Target, a histidine phosphatase family protein from a Saprospiraceae bacterium: MREIYLIRHAKSSWEFTSIPDIDRPLNQRGLRDAKVMAKYLNKNGVKLDALVVSPAKRALMTASFFVDILAPEKFITDKKLYLADTDSIYNVLFGLDENWHSVGMIGHNPGFTMFANDFADKLIDNVPTTGIVHLSSSAASWAEVDTSNTKLMHFWTPKKILR

Starting binder: QELSKTERKVIMRKKINNELAKLAKILAEAGISSEESLKIFRKNGKKYSKLWKSIFGDDDDDDDGDDNYGYLDVFAYYLKRL

A model of the two together, with the target as the first chain:
Amino acid sequence: MREIYLIRHAKSSWEFTSIPDIDRPLNQRGLRDAKVMAKYLNKNGVKLDALVVSPAKRALMTASFFVDILAPEKFITDKKLYLADTDSIYNVLFGLDENWHSVGMIGHNPGFTMFANDFADKLIDNVPTTGIVHLSSSAASWAEVDTSNTKLMHFWTPKKILR
Amino acid sequence: QELSKTERKVIMRKKINNELAKLAKILAEAGISSEESLKIFRKNGKKYSKLWKSIFGDDDDDDDGDDNYGYLDVFAYYLKRL
Repeated sequence: MREIYLIRHAKSSWEFTSIPDIDRPLNQRGLRDAKVMAKYLNKNGVKLDALVVSPAKRALMTASFFVDILAPEKFITDKKLYLADTDSIYNVLFGLDENWHSVGMIGHNPGFTMFANDFADKLIDNVPTTGIVHLSSSAASWAEVDTSNTKLMHFWTPKKILR
Repeated sequence: QELSKTERKVIMRKKINNELAKLAKILAEAGISSEESLKIFRKNGKKYSKLWKSIFGDDDDDDDGDDNYGYLDVFAYYLKRL
């Protein structure tokens, strides 16, 4: 089985109105939630062969908690994940190393919500910041992942975990 | 056939996203850069966040106001494609 963890970046700051969008950092809640969600995956025994991350500062800052806590074997940035549409998300997925079987991807809405809904039995209105969508695929290769062989297994959010 | 609460939210979100896409196109046609367009929307972010919360109110992380800035990610998404 091939495991995919779609992670929307944590909550970002809007204090800095003059900086480019790609440079926006996390806010304090984003820092808290990123740590909480990385710890949650670790507590549930999630192991990542790779973490593939949008180059946006908010995504990289989110990723640092997952790197620190989960210690994925590989960490790479991929500019195709920056504000990606569903086609770009598939293109990243199709190019993954075939030796990887469990991969985290850190990116953005609306693309992550739209992509997750390809595999959801019940429609997801919105993947919130630091929300994690777990997909499991029986595909023989990353390039063969599609709706016929892939199922949404879990949808985890900071709010539901912190209750 | 009657739509569920979630299906109505998905439909409404799609409609709003379409209007954001139209606005992004209009601003680009007016010669306003993508970053300047985002700066304008950031300056009014709290007002728009409050409006979005009133529409979508059951967001899982809406208890501090920052979640309703999700429309800005949608707006940036459409600006990038121009």

All structures and binding effects below were predicted by computation, not measured.

## Design 1

S34E/R42Q/G70D/V74F was applied to the starting binder, the first baseline. Arg42, in helix 2, had paired with target Asp21 and contacted Trp14, Thr17 and Ile19. Predicted binding was weaker. Binder Gln42 kept only the Trp14 contact, and a new salt bridge from Asp70 to target Arg8 apparently did not compensate.

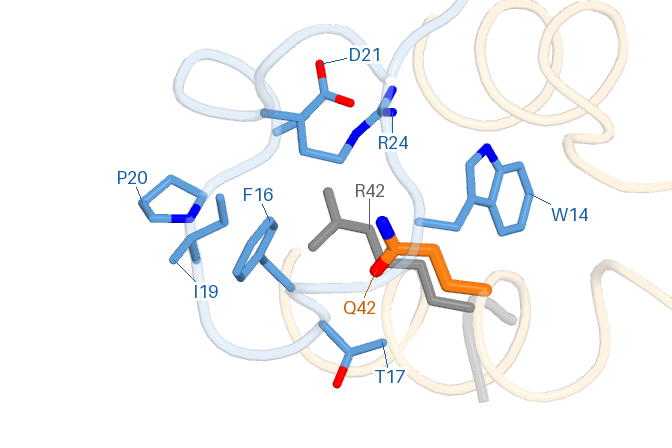
R42Q near target Trp14 and Asp21, with the old side chain gray, the new one orange and target residues blue. In every panel, a dashed line is a polar contact in that particular model; a bond that most other predictions lack is treated as absent in the text.

## Design 2

In E7A/R13V/E35H/Y69N, the binder gave up Arg13's salt bridge to target Asp125 and Glu35's hydrogen bond to the target's Asp21 backbone. Computed binding hardly moved, and the baseline stayed. Binder Lys9 took over the pairing with Asp125 and His35 bonded to the target's Ser18 backbone, possibly offsetting both losses.

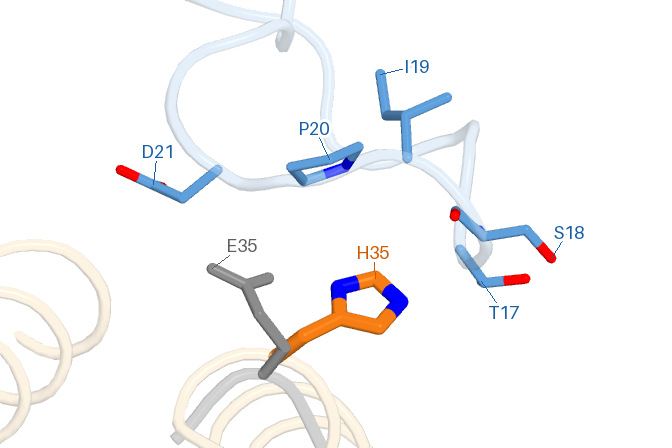
E35H beside target residues Thr17 to Asp21.

## Design 3

R42I/D59H/D60I/A76F replaced binder Arg42, the loop acids Asp59 and Asp60 near target Lys159, and Ala76, which lay against target Leu83. Predicted affinity fell sharply. No reliable binding arrangement emerged, so the cause could not be traced, though phenylalanine may have been too large for Ala76's space.

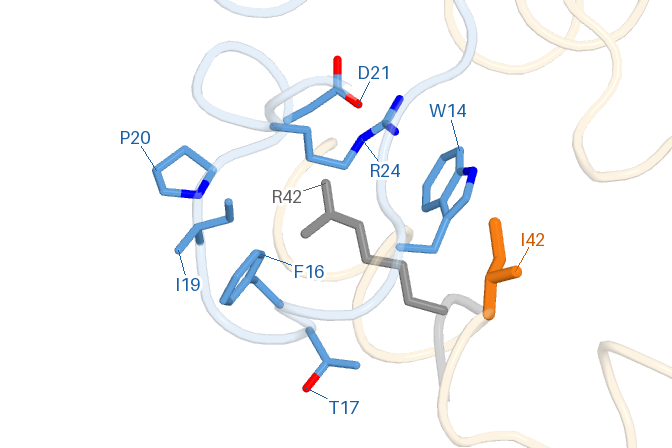
R42I overlaid on the baseline pose, near target Trp14, Asp21 and Arg24.

## Design 4

E7K/D64G/R81P exchanged binder Asp64 and Arg81, which formed salt bridges with target Lys11 and Asp85, respectively. The design ranked worse. None of the new residues held a steady contact. Proline lacks a backbone NH and may also have distorted the end of helix 3.

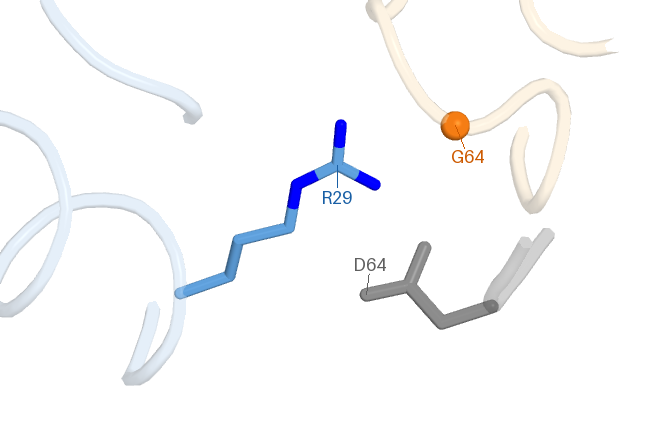
D64G near target Arg29, with the old binder overlaid on the new pose.

## Design 5

R13E/D67G/V74A/Y77F included binder Arg13, the partner of target Asp125, and Val74 and Tyr77, which both touched target Pro110. The modelled interaction got much weaker. Binder Phe77 preserved the tyrosine's contacts, but Ala74 only grazed Pro110 and Glu13 put an acid beside Asp125. Looser packing and charge repulsion were both plausible causes.

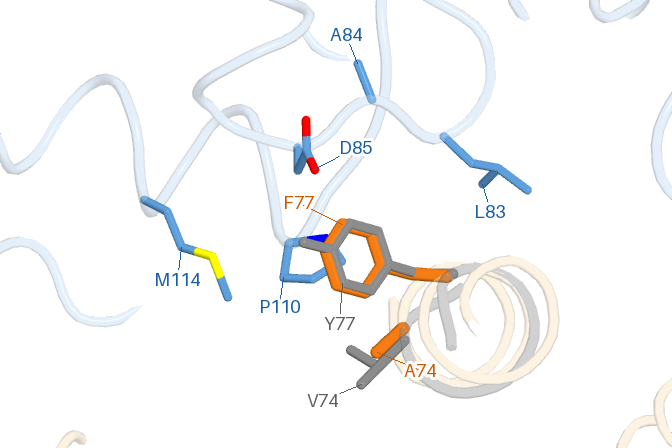
Y77F and V74A near target Leu83, Ala84, Asp85 and Pro110.

## Design 6

T6N/R13L/D64N/D66Q neutralized binder Arg13 along with Asp64 and Asp66, the loop acids touching target Lys11. Computed binding went down. The binder shifted and lost its salt bridges to target Asp125 and Lys11, which probably outweighed a new hydrogen bond from its Asn6 to the target's Leu123 backbone.

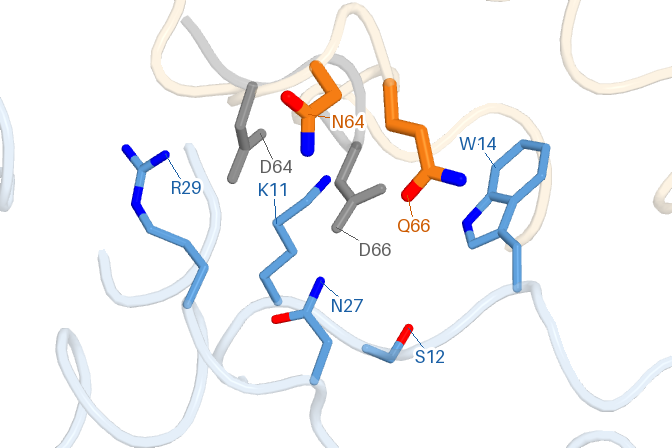
D66Q and D64N near target Lys11, Ser12, Trp14 and Arg29.

## Design 7

V10K/D67Q/A76M altered binder Val10, which rested against target Leu123 and Asp125, Asp67 near target Lys11, and Ala76 beside target Leu83. Predicted binding was far weaker, and the binder could not be placed reliably. A charge beside leucine could have been responsible, as could extra bulk at binder position 76, also present in design 3.

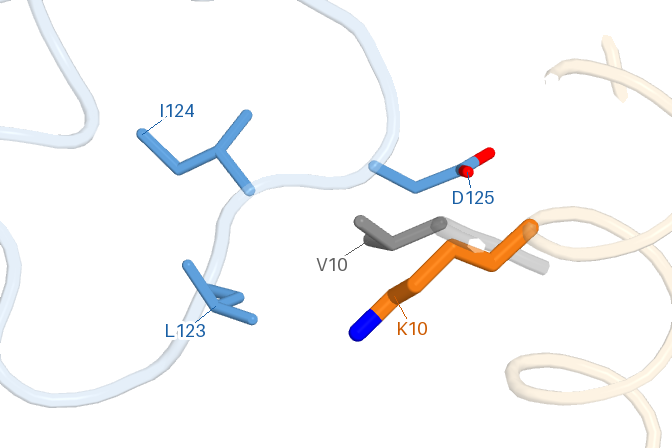
V10K beside target Leu123, Ile124 and Asp125.

## Design 8

T6S/R42K/Y48F/L72D changed binder Arg42 and Leu72, both in contact with target Trp14. The design ranked about the same and was not kept. Binder Lys42 and Asp72 still touched the indole ring. Lys42 lacked the salt bridge to target Asp21, but new loop bonds, including binder Asp62 to target Arg29, may have balanced that.

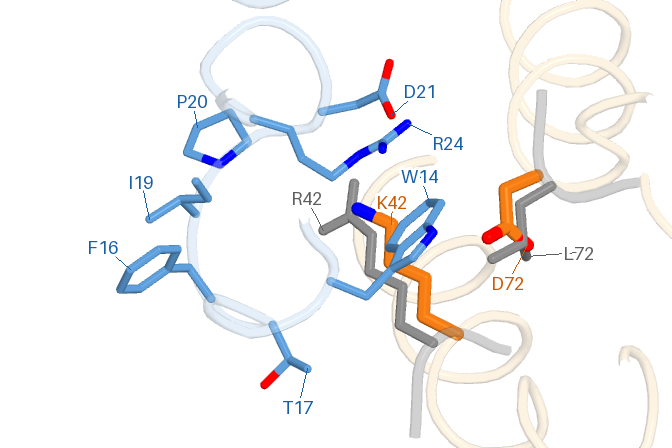
R42K and L72D around target Trp14, Asp21 and Arg24.

## Design 9

S34M/Y77F/R81Q replaced binder Ser34, which had no steady contact, Tyr77, which covered target Ala84, Asp85 and Pro110, and Arg81, which paired with Asp85. Predicted affinity rose, making this the baseline. In a shifted pose, binder Phe77 also reached target Leu83, Met34 brushed target Tyr82 and Leu83, and the loop backbone bonded to target Arg8 and Asn109. These additions may together have outweighed the lost salt bridge.

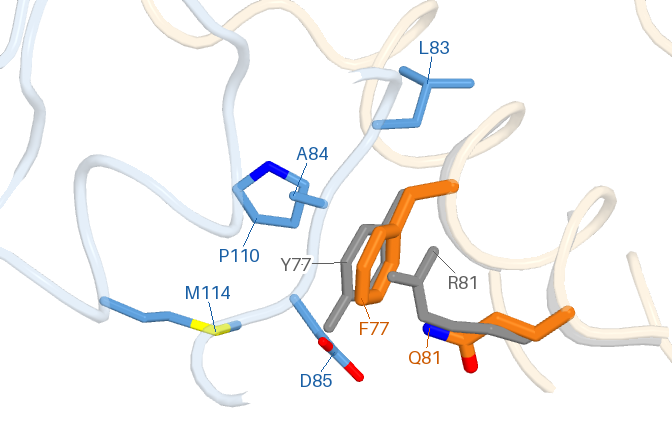
Y77F and R81Q near target Leu83, Asp85 and Pro110.

## Design 10

F41H/D59E/D66Y/Y69H involved binder Phe41, against target Trp14, Asp66, against target Lys11, and Tyr69, whose backbone bonded to target Arg8 and Asn109. The modelled interaction got weaker. The binder moved, Tyr66 found no steady partner, and Glu59 came close to target Asp125. The loop's lost contacts and that meeting of like charges probably contributed.

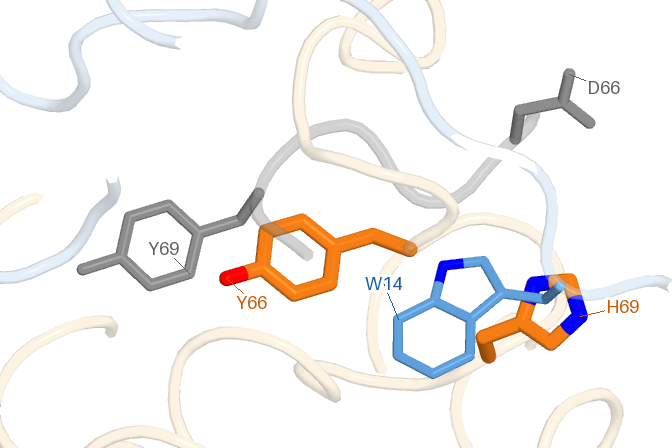
Y69H and D66Y near target Trp14, with the old binder overlaid on the new pose.

## Design 11

F41M alone replaced the helix 2 phenylalanine that touched target Trp14. Computed binding went up, and this became the baseline. Binder Met41 made no steady contact, so the benefit was probably indirect. The flexible side chain may have let the binder resettle: its Tyr69 returned to Trp14, while its Arg42 bonded to the Trp14 backbone and moved away from the like-charged target Arg24.

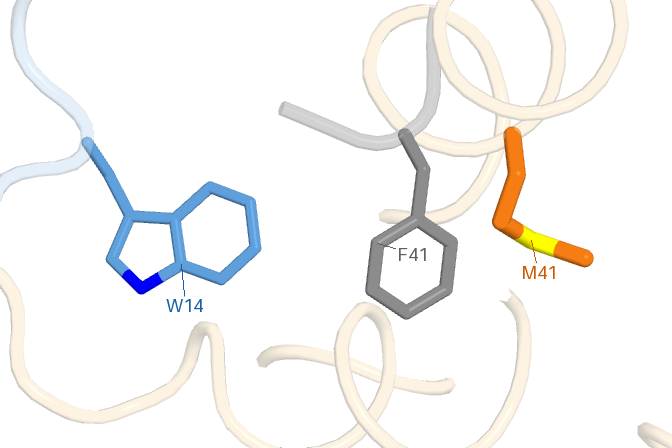
F41M next to target Trp14.

## Design 12

L3V/D73Q/K80Y exchanged binder Asp73, salt-bridged to target Arg8 and Arg24, and Lys80, which lay along target Tyr82 and Leu83. Leu3 had no steady contact. The design ranked far worse and yielded no dependable pose. Removing the acid from a basic pocket was a likely cause, although it was not isolated.

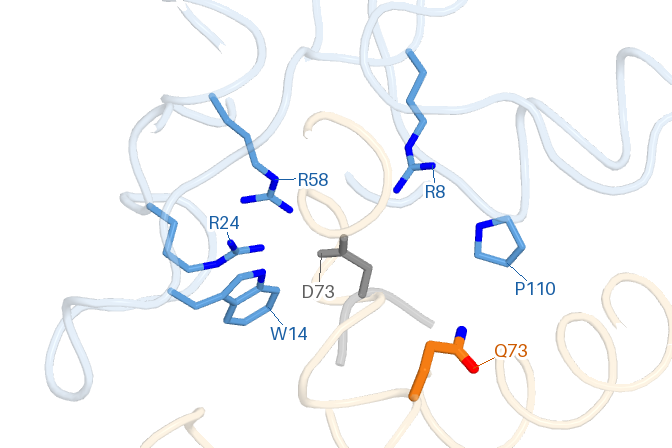
D73Q overlaid on the baseline pose, near target Arg8, Arg24 and Arg58.

## Design 13

With L3S/E35L/D67Q/Q81N, the main contacts at stake were binder Glu35 with target Pro20 and Asp21, and Gln81 with target Leu83 and Asp85. Predicted affinity was essentially unchanged, so the baseline stood. Binder Leu35 settled against target Ser18 and Ile19, and Asn81 retained the hydrogen bond to the Leu83 backbone, suggesting that both positions had some latitude.

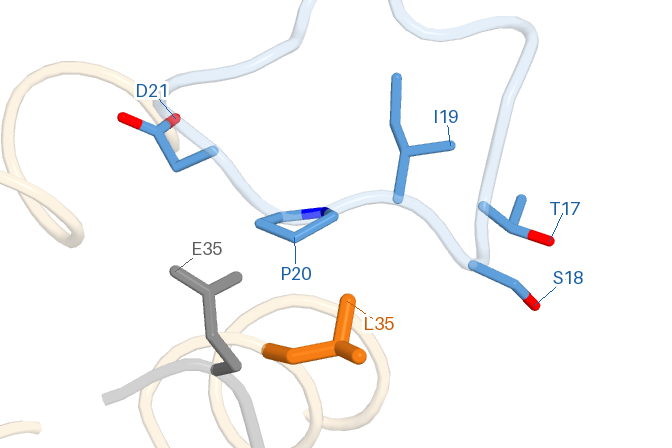
E35L beside target Ser18, Ile19 and Pro20.

## Design 14

R13M/R42E/D73Y replaced the binder's partners for target Asp125 (Arg13), the Trp14 backbone (Arg42), and Arg8 and Arg24 (Asp73). Computed binding dropped steeply. Binder Tyr73 contacted target His9 and Trp14 and hydrogen-bonded to Ser12, but could not balance the arginines' charge. As in design 12, the missing acid was suspect, though Glu42 also reversed a charge near the target's acidic Asp21.

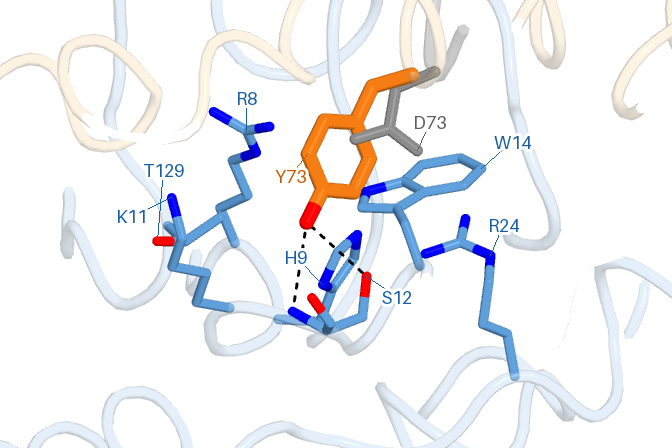
D73Y among target Arg8, His9, Ser12, Trp14 and Arg24.

## Design 15

E35K/D64H/V74I/F77Y included binder Val74, which grazed target Pro110, and Phe77, which spanned Pro110 and target Leu83 to Asp85. The modelled interaction held level, and the mutations were dropped. Binder Ile74 fitted against target Asn109 and Pro110, while Tyr77 kept most of the ring's contacts. Either aromatic residue seemed acceptable there.

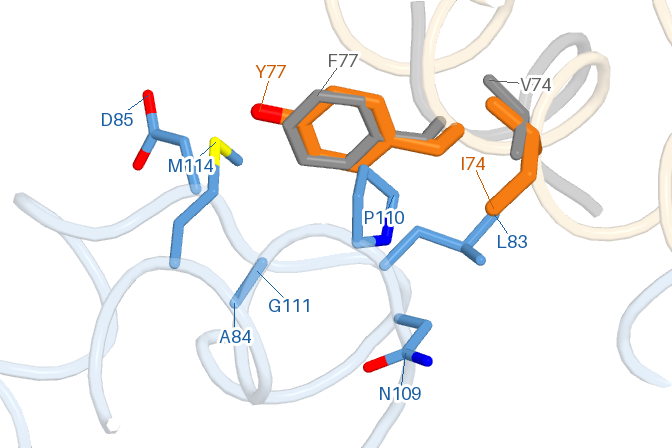
F77Y and V74I near target Leu83, Asp85, Asn109 and Pro110.

## Design 16

I16V/D60E/D73E/F75L lengthened binder Asp60, which skimmed target Lys159, and Asp73, which paired with target Arg8 and Arg24. The other sites had no steady contacts. Predicted binding was stronger, and the design became the baseline. Binder Glu73 kept only the Arg8 bridge, whereas Glu60 contacted target Pro128 and hydrogen-bonded to Arg29, Thr157 and Lys159. Better anchoring of the loop was a likely reason.

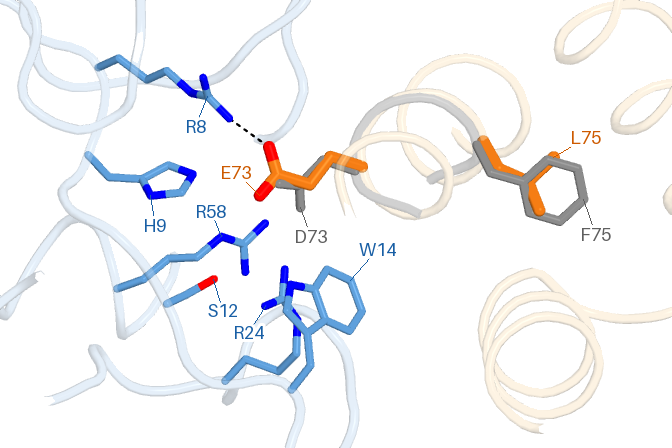
D73E and F75L near target Arg8, Trp14 and Arg24.

## Design 17

In Y48F/D58P/D64F/D67P, binder Asp64 had been salt-bridged to target Lys11 and Arg29, Asp67 had brushed Lys11, and the other sites lacked steady contacts. The design ranked better and was kept. Binder Phe64 made only glancing contacts, but the backbones of Asp66 and Pro67 now bonded to Lys11. The prolines may have stiffened the loop in a suitable shape.

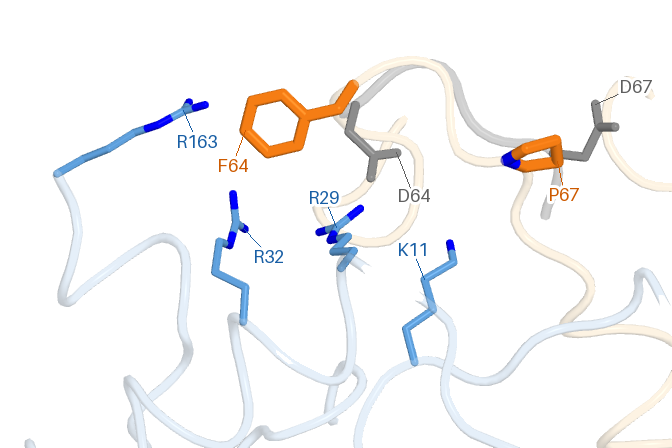
D64F and D67P near target Lys11, Arg29, Arg32 and Arg163.

## Final design

Design 17 was the best overall, with far stronger predicted binding than the start. It accumulated the mutations of designs 9, 11, 16 and 17.

Final binder: QELSKTERKVIMRKKVNNELAKLAKILAEAGISMEESLKIMRKNGKKFSKLWKSIFGPDEDDDFGDPNYGYLEVLAFYLKQL

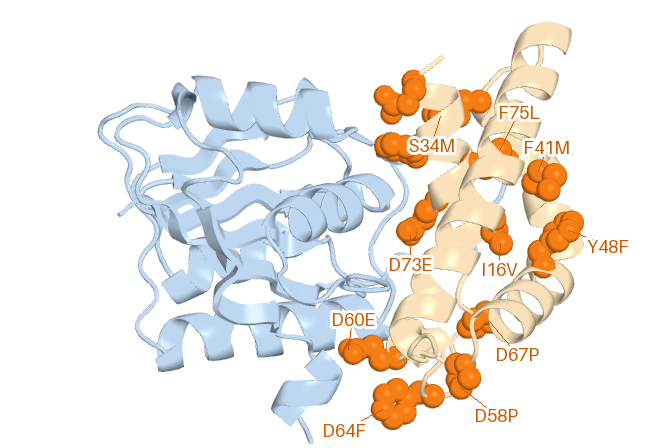
The final complex, with the target pale blue, the binder pale orange and side chains that differ from the start as orange spheres.

## What the predictions favored

The predictions favored acidic binder residues facing the target's basic surface: aspartate or glutamate at 73 for Arg8, and loop acids at 60, 61, 63 and 66 around Arg8, Lys11, Arg29 and Lys159. Backbone bonds supplied much of the loop's attachment, and its acids at 58, 64 and 67 proved replaceable.

Nonpolar contacts came from binder Val10 at target Leu123, valine or isoleucine at 74 against Pro110, and an aromatic ring at 77 over Leu83 and Pro110, flanked by binder Lys80 and Gln81. Binder Arg42, Tyr69 and Leu72 surrounded target Trp14, with methionine preferred over phenylalanine at 41. A basic residue, Arg13 or Lys9, suited target Asp125, while binder position 35 was permissive.

The changes to avoid, each seen only alongside others in designs with much weaker predicted binding, were losing the acid at binder position 73, enlarging Ala76, shrinking Val74, putting lysine at 10, and placing an acid at 13 or 42.